# Mutating a nanobody against the response regulator MtrA

The starting design is a nanobody (VHH) that sits across a helical face and a neighbouring loop of the DNA-binding response regulator MtrA from Nitrososphaerota. All structures and outcomes here are computed predictions, untested by experiment.

Target sequence: MTIRKILIIDDESDIAFVFKIILEEKGFVANVYNDPFIALSGYKPCYYALVMIDLRLPGMTGFELYNQLRKIDNITKICFLTSSEQFHKQYRSNEFQDFDPNLFIQKPVEITVLIDKITKIIEM

Starting design: QVQLQESGGGLVQAGGSLRLSCTASGRTSSIRAMGWFRQAPGKEREFVATVAWIDGSTDYADSVKGRFTISRDNAKNTVYLQMNSLKPEDTAVYYCAAYSLDKLVIGAGWNYWGQGTQVTVSS

This is the structural model for those sequences.
């Protein structure tokens, strides 16, 4: 069985840790960065099956990180973790309109819904 | 459900060490992580350290890396926090927390909490 690798970039360490544990229990390998600048400097192009980026990060937004990653990797699937507040702001910001809505996962999320969504994204 | 009991808090001088314990009871078979959080007076609760229950992997807040060590004893359903090189800014109520699969949702925080134990670091 080929083990699919997921990168999680989220400054909330305790939450990212739980995402990692759950994904690993479901058969993935998960790596976590809490600092978007360290994540960028250590990023391996075309290595992950999926990159999960929290929209709120210290020093840059998740969209800014996405743009930086796309400068060096235009193939790897990328999705976003968002809060209810950020989802509401989507109607005030054009940035959300640039992306397929299926690439957003609103926290909190039921485990079965999370796994179903990321599997579909990986297989697109 | 899961009940968590902390112990080991107290008063210690700056530069000293203290060891906290937290024992889980009840329906513990679904526990996947245990950890420590702290709350100083007038401040928001903050993450300190966590350990994955199955494989023992750990994570730490930057403010405690190199000084604090979390460990577990699965046979006793107990997690420990060894706190070395303590500073006055480590003064807080320390809470044990557990994440259990009986909460089928991620991103809403941890689902079981202890009552807390006071740690006071004098200068």
């Amino acid at each position: 069985m080929t083990i699919r690798k997921i990168l999680i970039i989220d400054d909330e360490s305790d939450i990212a840790f739980v995402f990692k544990i759950i994904l690993e229990e479901k058969g993935f390998v998960a790596n976590v960065y809490n600092d978007p600048f360290i994540a960028l400097s250590g990023y391996k192009p075309c290595y992950y099956a999926l990159v999960m980026i929290d929209l709120r990060l210290p020093g840059m937004t998740g969209f800014e990180l996405y743009n930086q990653l796309r400068k060096i990797d235009n193939i790897t699937k990328i999705c976003f973790l968002t809060s209810s507040e950020q989802f509401h702001k989507q109607y005030r910001s054009n940035e959300f309109q640039d992306f397929d809505p299926n690439l957003f996962i609103q926290k909190p999320v039921e485990i079965t819904v999370l796994i179903d969504k990321i599997t579909k994204i990986i297989e697109m | 459900q899961v009940q968590l009991q902390e112990s080991g808090g107290g008063l210690v001088q700056a530069g000293g060490s203290l060891r906290l314990s937290c024992t889980a009871s009840g329906r513990t078979s679904s526990i996947r992580a245990m950890g420590w959080f702290r709350q100083a007076p007038g401040k928001e609760r903050e993450f300190v350290a966590t350990v994955a229950w199955i494989d023992g992997s750990t994570d730490y807040a930057d403010s405690v890396k190199g000084r604090f060590t979390i460990s577990r004893d699965n046979a006793k359903n107990t997690v420990y926090l060894q706190m070395n090189s303590l500073k006055p800014e480590d003064t807080a109520v320390y809470y044990c927390a557990a994440y259990s699969l009986d909460k089928l949702v991620i991103g809403a925080g941890w689902n079981y909490w202890g009552q807390g134990t006071q740690v006071t670091v004098s200068s």

Numbering runs sequentially along each chain and follows no antibody scheme.

The binder's CDR2 covers target Phe17 and Ile21. In CDR3, Ile106 reaches into a hydrophobic patch formed by target Val18, Phe19, Ile22, Ile111 and Leu114, while binder Tyr99 and Trp110 rest on target Val18. Backbone hydrogen bonds join binder Leu104 to target Ile111, and binder Ile106 to target Val109. Framework residues Phe37 and Phe47 lie against target Asp14, and Arg32 in CDR1 forms a salt bridge with target Glu25.

## Val105Leu + Gly107Ser

Predicted binding is improved, and this mutant becomes the current lead. Val105 spans target Pro108 to Glu110, whereas Leu105 settles on Glu110. Ser107, like the glycine, only grazes the target. Elsewhere, Leu101 meets target Ile22, Leu104 packs against target Ile111, and Trp110 hydrogen-bonds to target Asp14. These gains may outweigh packing lost at target Val18 and Pro108.

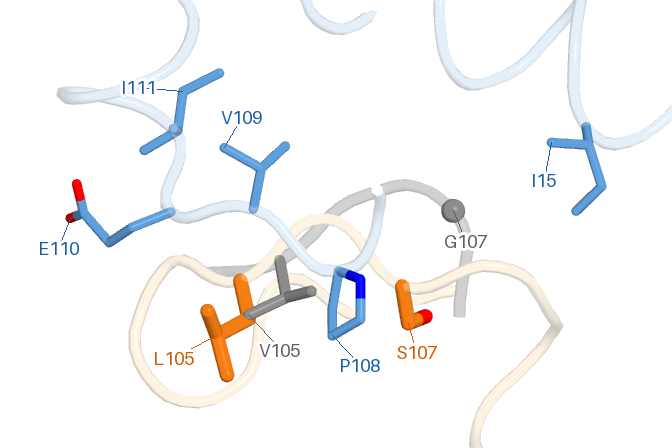
Val105Leu + Gly107Ser near target Ile15 and Pro108 to Ile111, with old side chains gray, new ones orange and target residues blue. The close-ups each come from a single predicted structure, whose polar contacts are dashed; the description keeps to bonds found in a majority of the models.

## Asp55Ser + Leu104Tyr

This pair sharply reduces predicted binding. Ser55 removes a negative charge near target Glu24, which ought to ease repulsion. However, Tyr104 lies against target Glu110, giving up the leucine's packing and backbone bond with target Ile111, and Trp110 loses its bond to target Asp14. Those losses plausibly dominate.

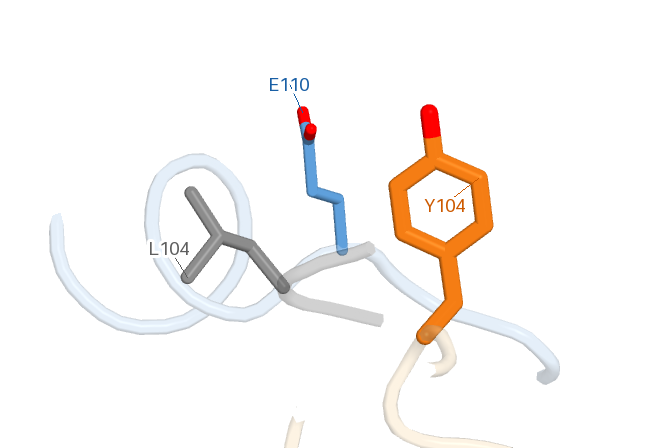
Leu104Tyr beside target Glu110, with the old binder laid onto the new pose.

## Ile54Arg + Leu104Asn

Predicted binding is improved, and both mutations carry forward. Ile54 has no stable partner, but Arg54 reaches target Glu25 to form a salt bridge. Asn104 preserves the leucine's backbone bond and packing with target Ile111. The new charge pair is an appealing explanation, although neither mutation is tested alone.

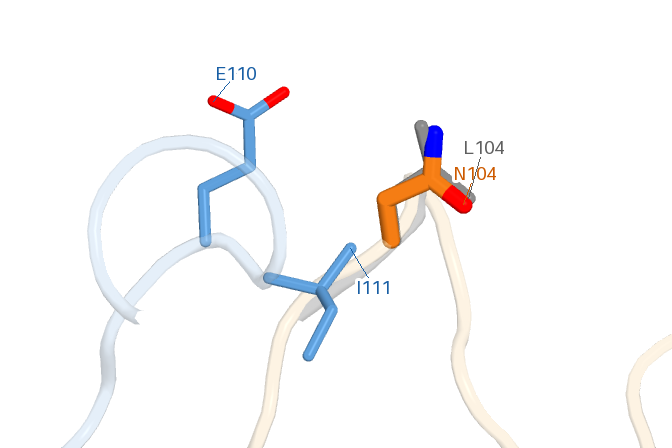
Leu104Asn beside target Glu110 and Ile111.

## Asn104Leu + Leu105Glu + Ala108Gly

Here predicted binding is greatly reduced. Leu104 trades target Ile111 for Glu110 and loses the backbone bond. Leucine holds that bond in earlier designs, so its neighbours probably matter. Glu105 only brushes the target loop that Leu105 covers in the current lead, Pro108 to Glu110, and an acid may be unwelcome near that glutamate. Position 108 of the binder stays peripheral.

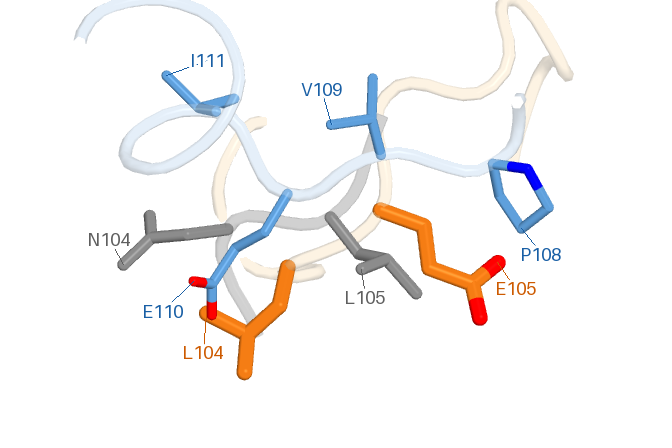
Asn104Leu + Leu105Glu along target Pro108 to Ile111.

## Lys103Asn + Asn104Ile + Leu105Val

The mutant shows much reduced predicted binding. Binder position 103 makes little contact either way. Ile104 keeps the backbone bond to target Ile111 but loses the packing, and Val105 retains only target Pro108. Trp110 also loses its bond to target Asp14. Keeping the backbone pairing appears insufficient when the surrounding contacts loosen.

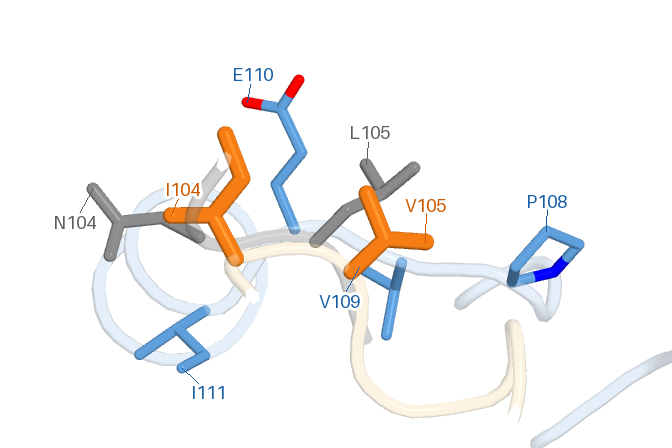
Asn104Ile + Leu105Val along target Pro108 to Ile111.

## Thr50His + Tyr99Asp + Leu101Ile

Predicted binding is strongly reduced, and no reliable pose emerges. In the current lead, Thr50, Tyr99 and Leu101 cover target Phe17, Val18 and Ile22, respectively. Placing aspartate against this nonpolar surface is a likely liability, but the other mutations could contribute.

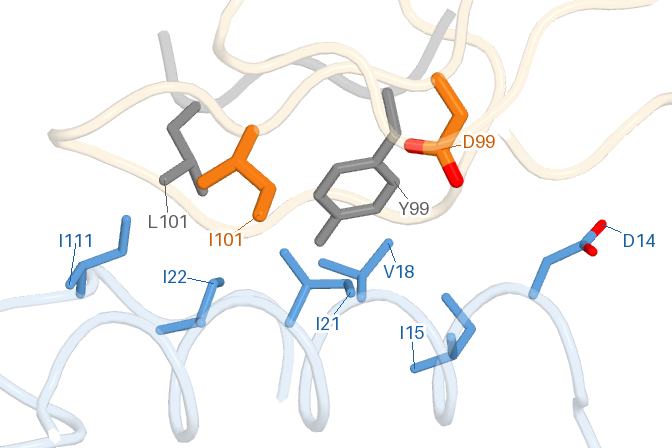
Tyr99Asp + Leu101Ile near target Val18, Ile21 and Ile22.

## Ala52Gly + Ile106Val

Shortening these two side chains markedly reduces predicted binding. Gly52 lacks the methyl group that rests on target Phe17 and Ile21. Val106 loses the isoleucine's contacts with target Phe19, Ile22 and Ile111, and the backbone bonds to target Val109 and Ile111 disappear. Either mutation could be behind this loosening of CDR3.

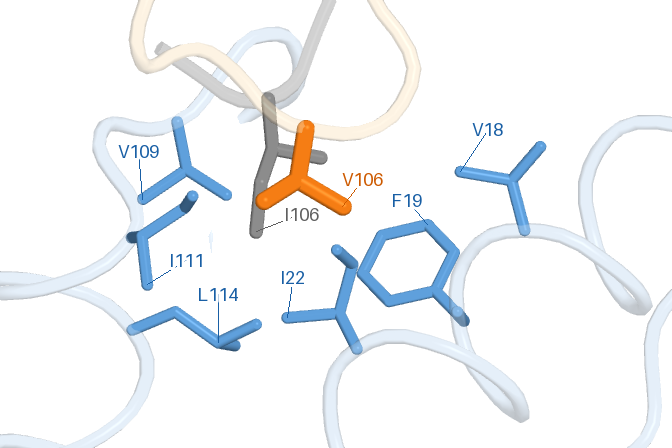
Ile106Val among target Phe19, Ile22, Val109 and Ile111.

## Tyr99Leu + Leu101Val

Predicted binding is heavily reduced, and the binder cannot be placed with confidence. Both replacements remain hydrophobic, so covering target Val18 and Ile22 may also require the reach and shape of the original side chains.

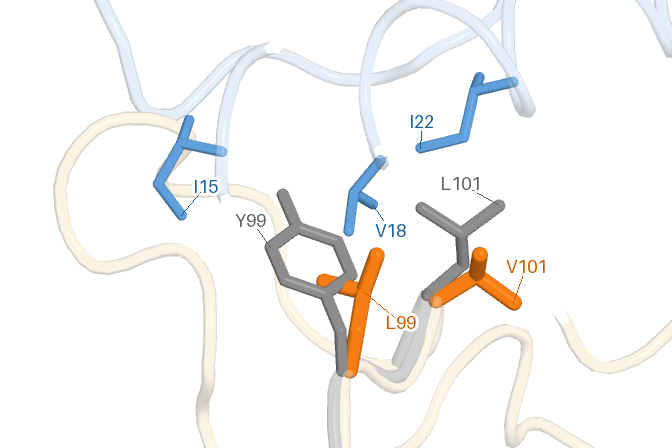
Tyr99Leu + Leu101Val laid onto the earlier design's pose, near target Ile15, Val18 and Ile22.

## Ala33Asn + Ala52Val

The result is a large reduction in predicted binding, with an uncertain pose. In the current lead, Ala33 skims target Val18 and Ala52 fits against target Phe17 and Ile21. Larger side chains might crowd the helix, though there are no dependable new contacts to confirm this.

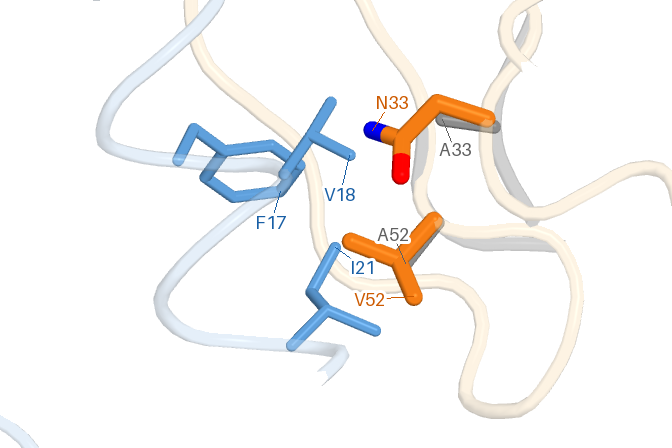
Ala33Asn + Ala52Val laid onto the earlier design's pose, near target Phe17, Val18 and Ile21.

## Arg32Asn + Ala108Lys

Predicted binding is severely reduced, leaving no trustworthy pose. Neutral asparagine cannot reproduce the salt bridge from Arg32 to target Glu25. Lys108 adds a positive charge where the alanine lies close to target Lys107. Either electrostatic change could be costly.

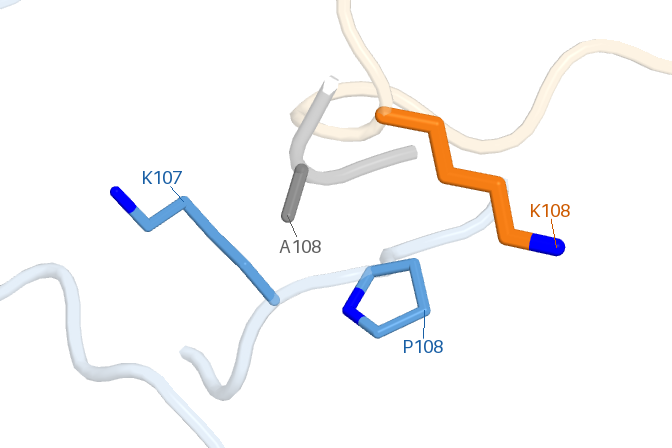
Ala108Lys beside target Lys107 and Pro108.

## Ala52Asn + Leu101Ala

This mutant has far lower predicted binding. Asn52 still contacts target Phe17 and Ile21, but Ala101 no longer reaches target Ile22. The pose shifts, with Ala108 forming a backbone bond to target Val109 while Asn104 lets go of target Ile111. The new arrangement seems a poor substitute for the old.

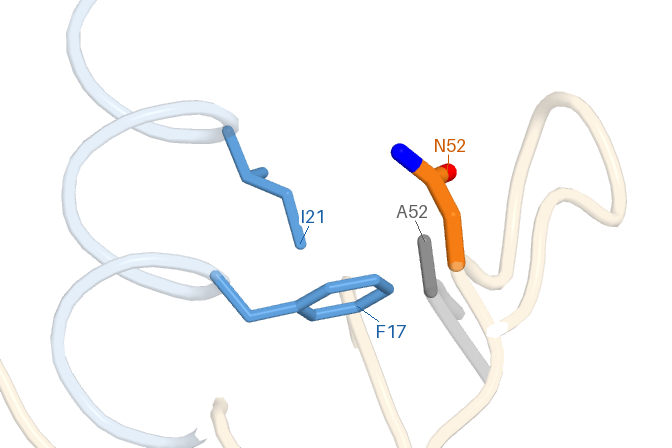
Ala52Asn beside target Phe17 and Ile21.

## Asn104Val + Ala108Leu

Predicted binding is steeply reduced. Leu108 gains packing on target Phe19 and Leu114, which the alanine lacks. Meanwhile Ile106 loses target Phe19, and Val104 has no lasting contact, forfeiting the bond to target Ile111. The added bulk may compete with the existing CDR3 contacts.

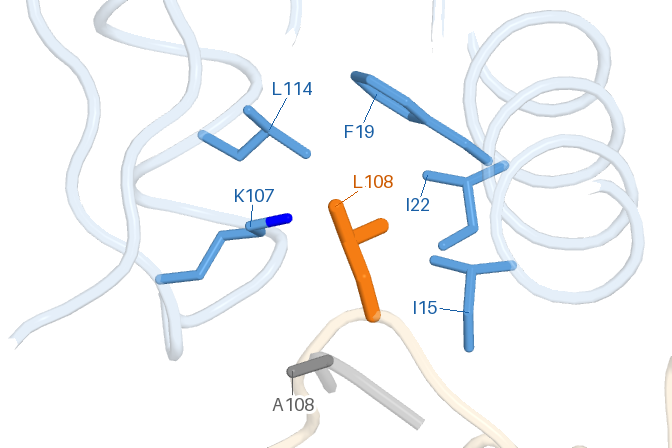
Ala108Leu near target Phe19 and Leu114, with the old binder laid onto the new pose.

## Asp59Leu + Leu105Ile + Ile106Val

Together these mutations improve predicted binding, giving a new current lead. Leu59 offers target Phe17 a nonpolar neighbour in place of an acid and also reaches target Ser13. Ile105 touches the target loop more lightly than leucine, and Tyr99 extends onto target Ile22.

Val106 keeps the packing on target Phe19, Ile22 and Ile111 and the backbone bond to target Val109. Valine is therefore tolerated here, suggesting that its earlier poor showing depends on Ala52Gly or on the surrounding sequence.

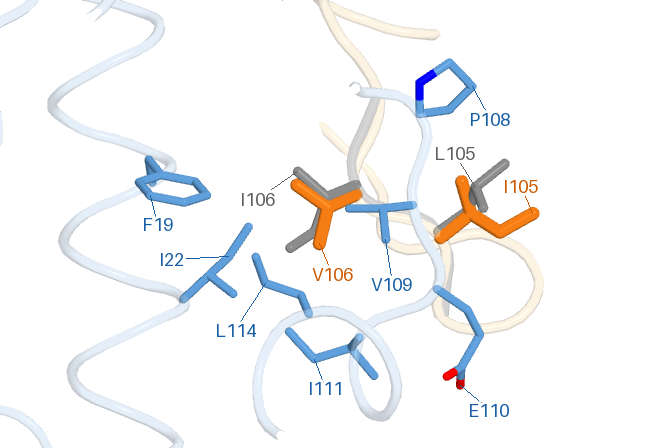
Leu105Ile + Ile106Val near target Phe19, Ile22 and Pro108 to Ile111.

## Arg32Lys + Leu101Glu + Asn104Ser

Predicted binding is reduced by a wide margin. Lys32 maintains the salt bridge with target Glu25, but Glu101 brings a like charge near that same residue and gives up packing on target Ile22. Ser104 retains target Glu110 while losing both bond and packing at target Ile111. Repulsion and a looser loop probably both contribute.

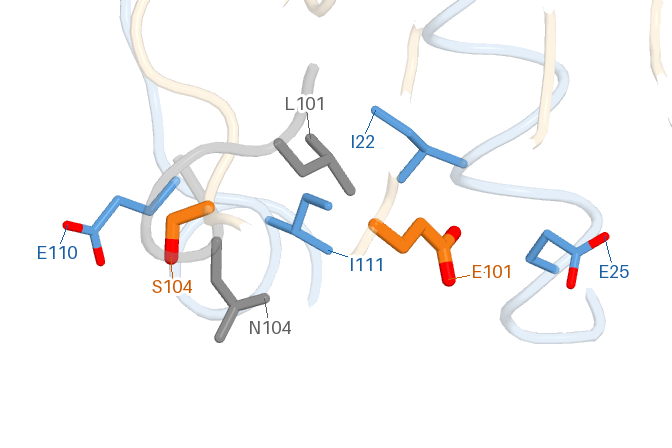
Leu101Glu + Asn104Ser near target Ile22, Glu25, Glu110 and Ile111.

## Arg54Tyr + Asn104His

Predicted binding is essentially unchanged, so the current lead stays. Tyr54 loses the salt bridge to target Glu25. His104 keeps the backbone bond to target Ile111 and packing on target Glu110, and Ser57 gains contact with target Phe17. The Arg54 salt bridge thus looks dispensable in this setting.

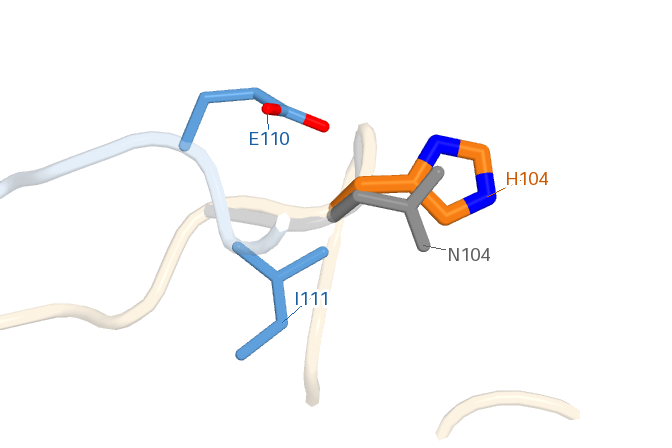
Asn104His beside target Glu110 and Ile111.

## Thr58Ala + Tyr99Gly

With this pair, predicted binding is greatly reduced and the pose is unresolved. Thr58 only grazes target Phe17, whereas Tyr99 covers target Val18 and Ile22. Removing the aromatic ring is the likelier cause.

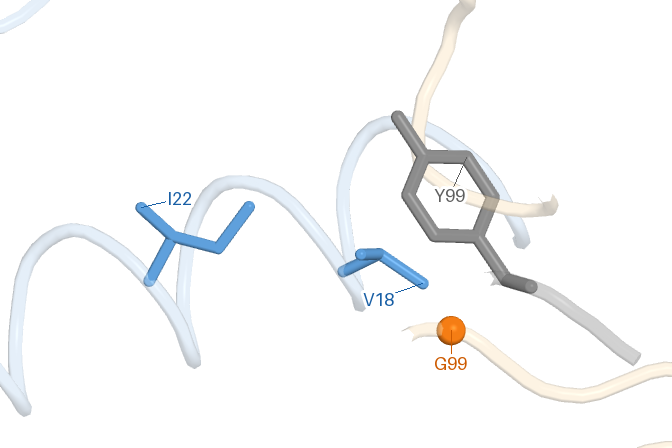
Tyr99Gly beside target Val18 and Ile22.

## The resulting design

The best design carries Ile54Arg + Asp59Leu + Leu104Asn + Val105Ile + Ile106Val + Gly107Ser. Its predicted binding is greatly improved over the start, and its interface is modelled with confidence.

Final sequence: QVQLQESGGGLVQAGGSLRLSCTASGRTSSIRAMGWFRQAPGKEREFVATVAWRDGSTLYADSVKGRFTISRDNAKNTVYLQMNSLKPEDTAVYYCAAYSLDKNIVSAGWNYWGQGTQVTVSS

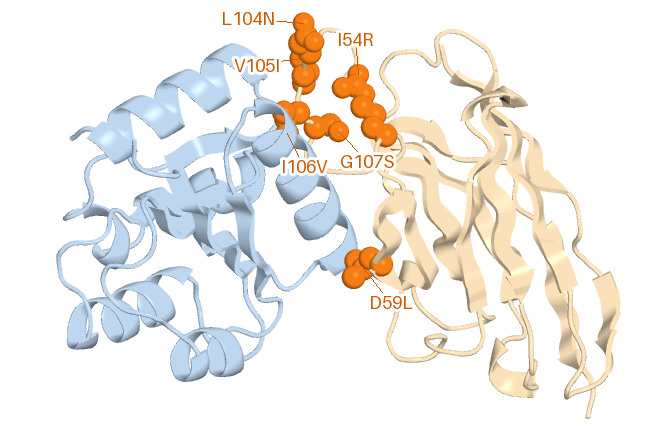
The whole final complex, with the target pale blue, the binder pale orange and side chains that differ from the start as orange spheres.

## What MtrA wants from a binder

The predictions favor close nonpolar coverage of the target helix: small Ala52 against target Phe17 and Ile21, Leu59 beside target Phe17, and Tyr99 and Leu101 over target Val18 and Ile22. Every mutant that replaces Ala52, Tyr99 or Leu101 fares much worse, though always alongside other mutations.

They also favor a CDR3 whose backbone pairs with target Val109 and Ile111. Binder position 106 suits valine or isoleucine, and 105 suits leucine or isoleucine. At 104, asparagine, histidine and leucine can all support the pairing, depending on their neighbours. Around this core, the favored designs keep a positive residue at binder position 32 for target Glu25, and Trp110 for target Asp14.

The predictions argue against acids at binder positions 99, 101 and 105, bulky side chains at 108, and new contacts gained at the expense of the existing backbone pairing.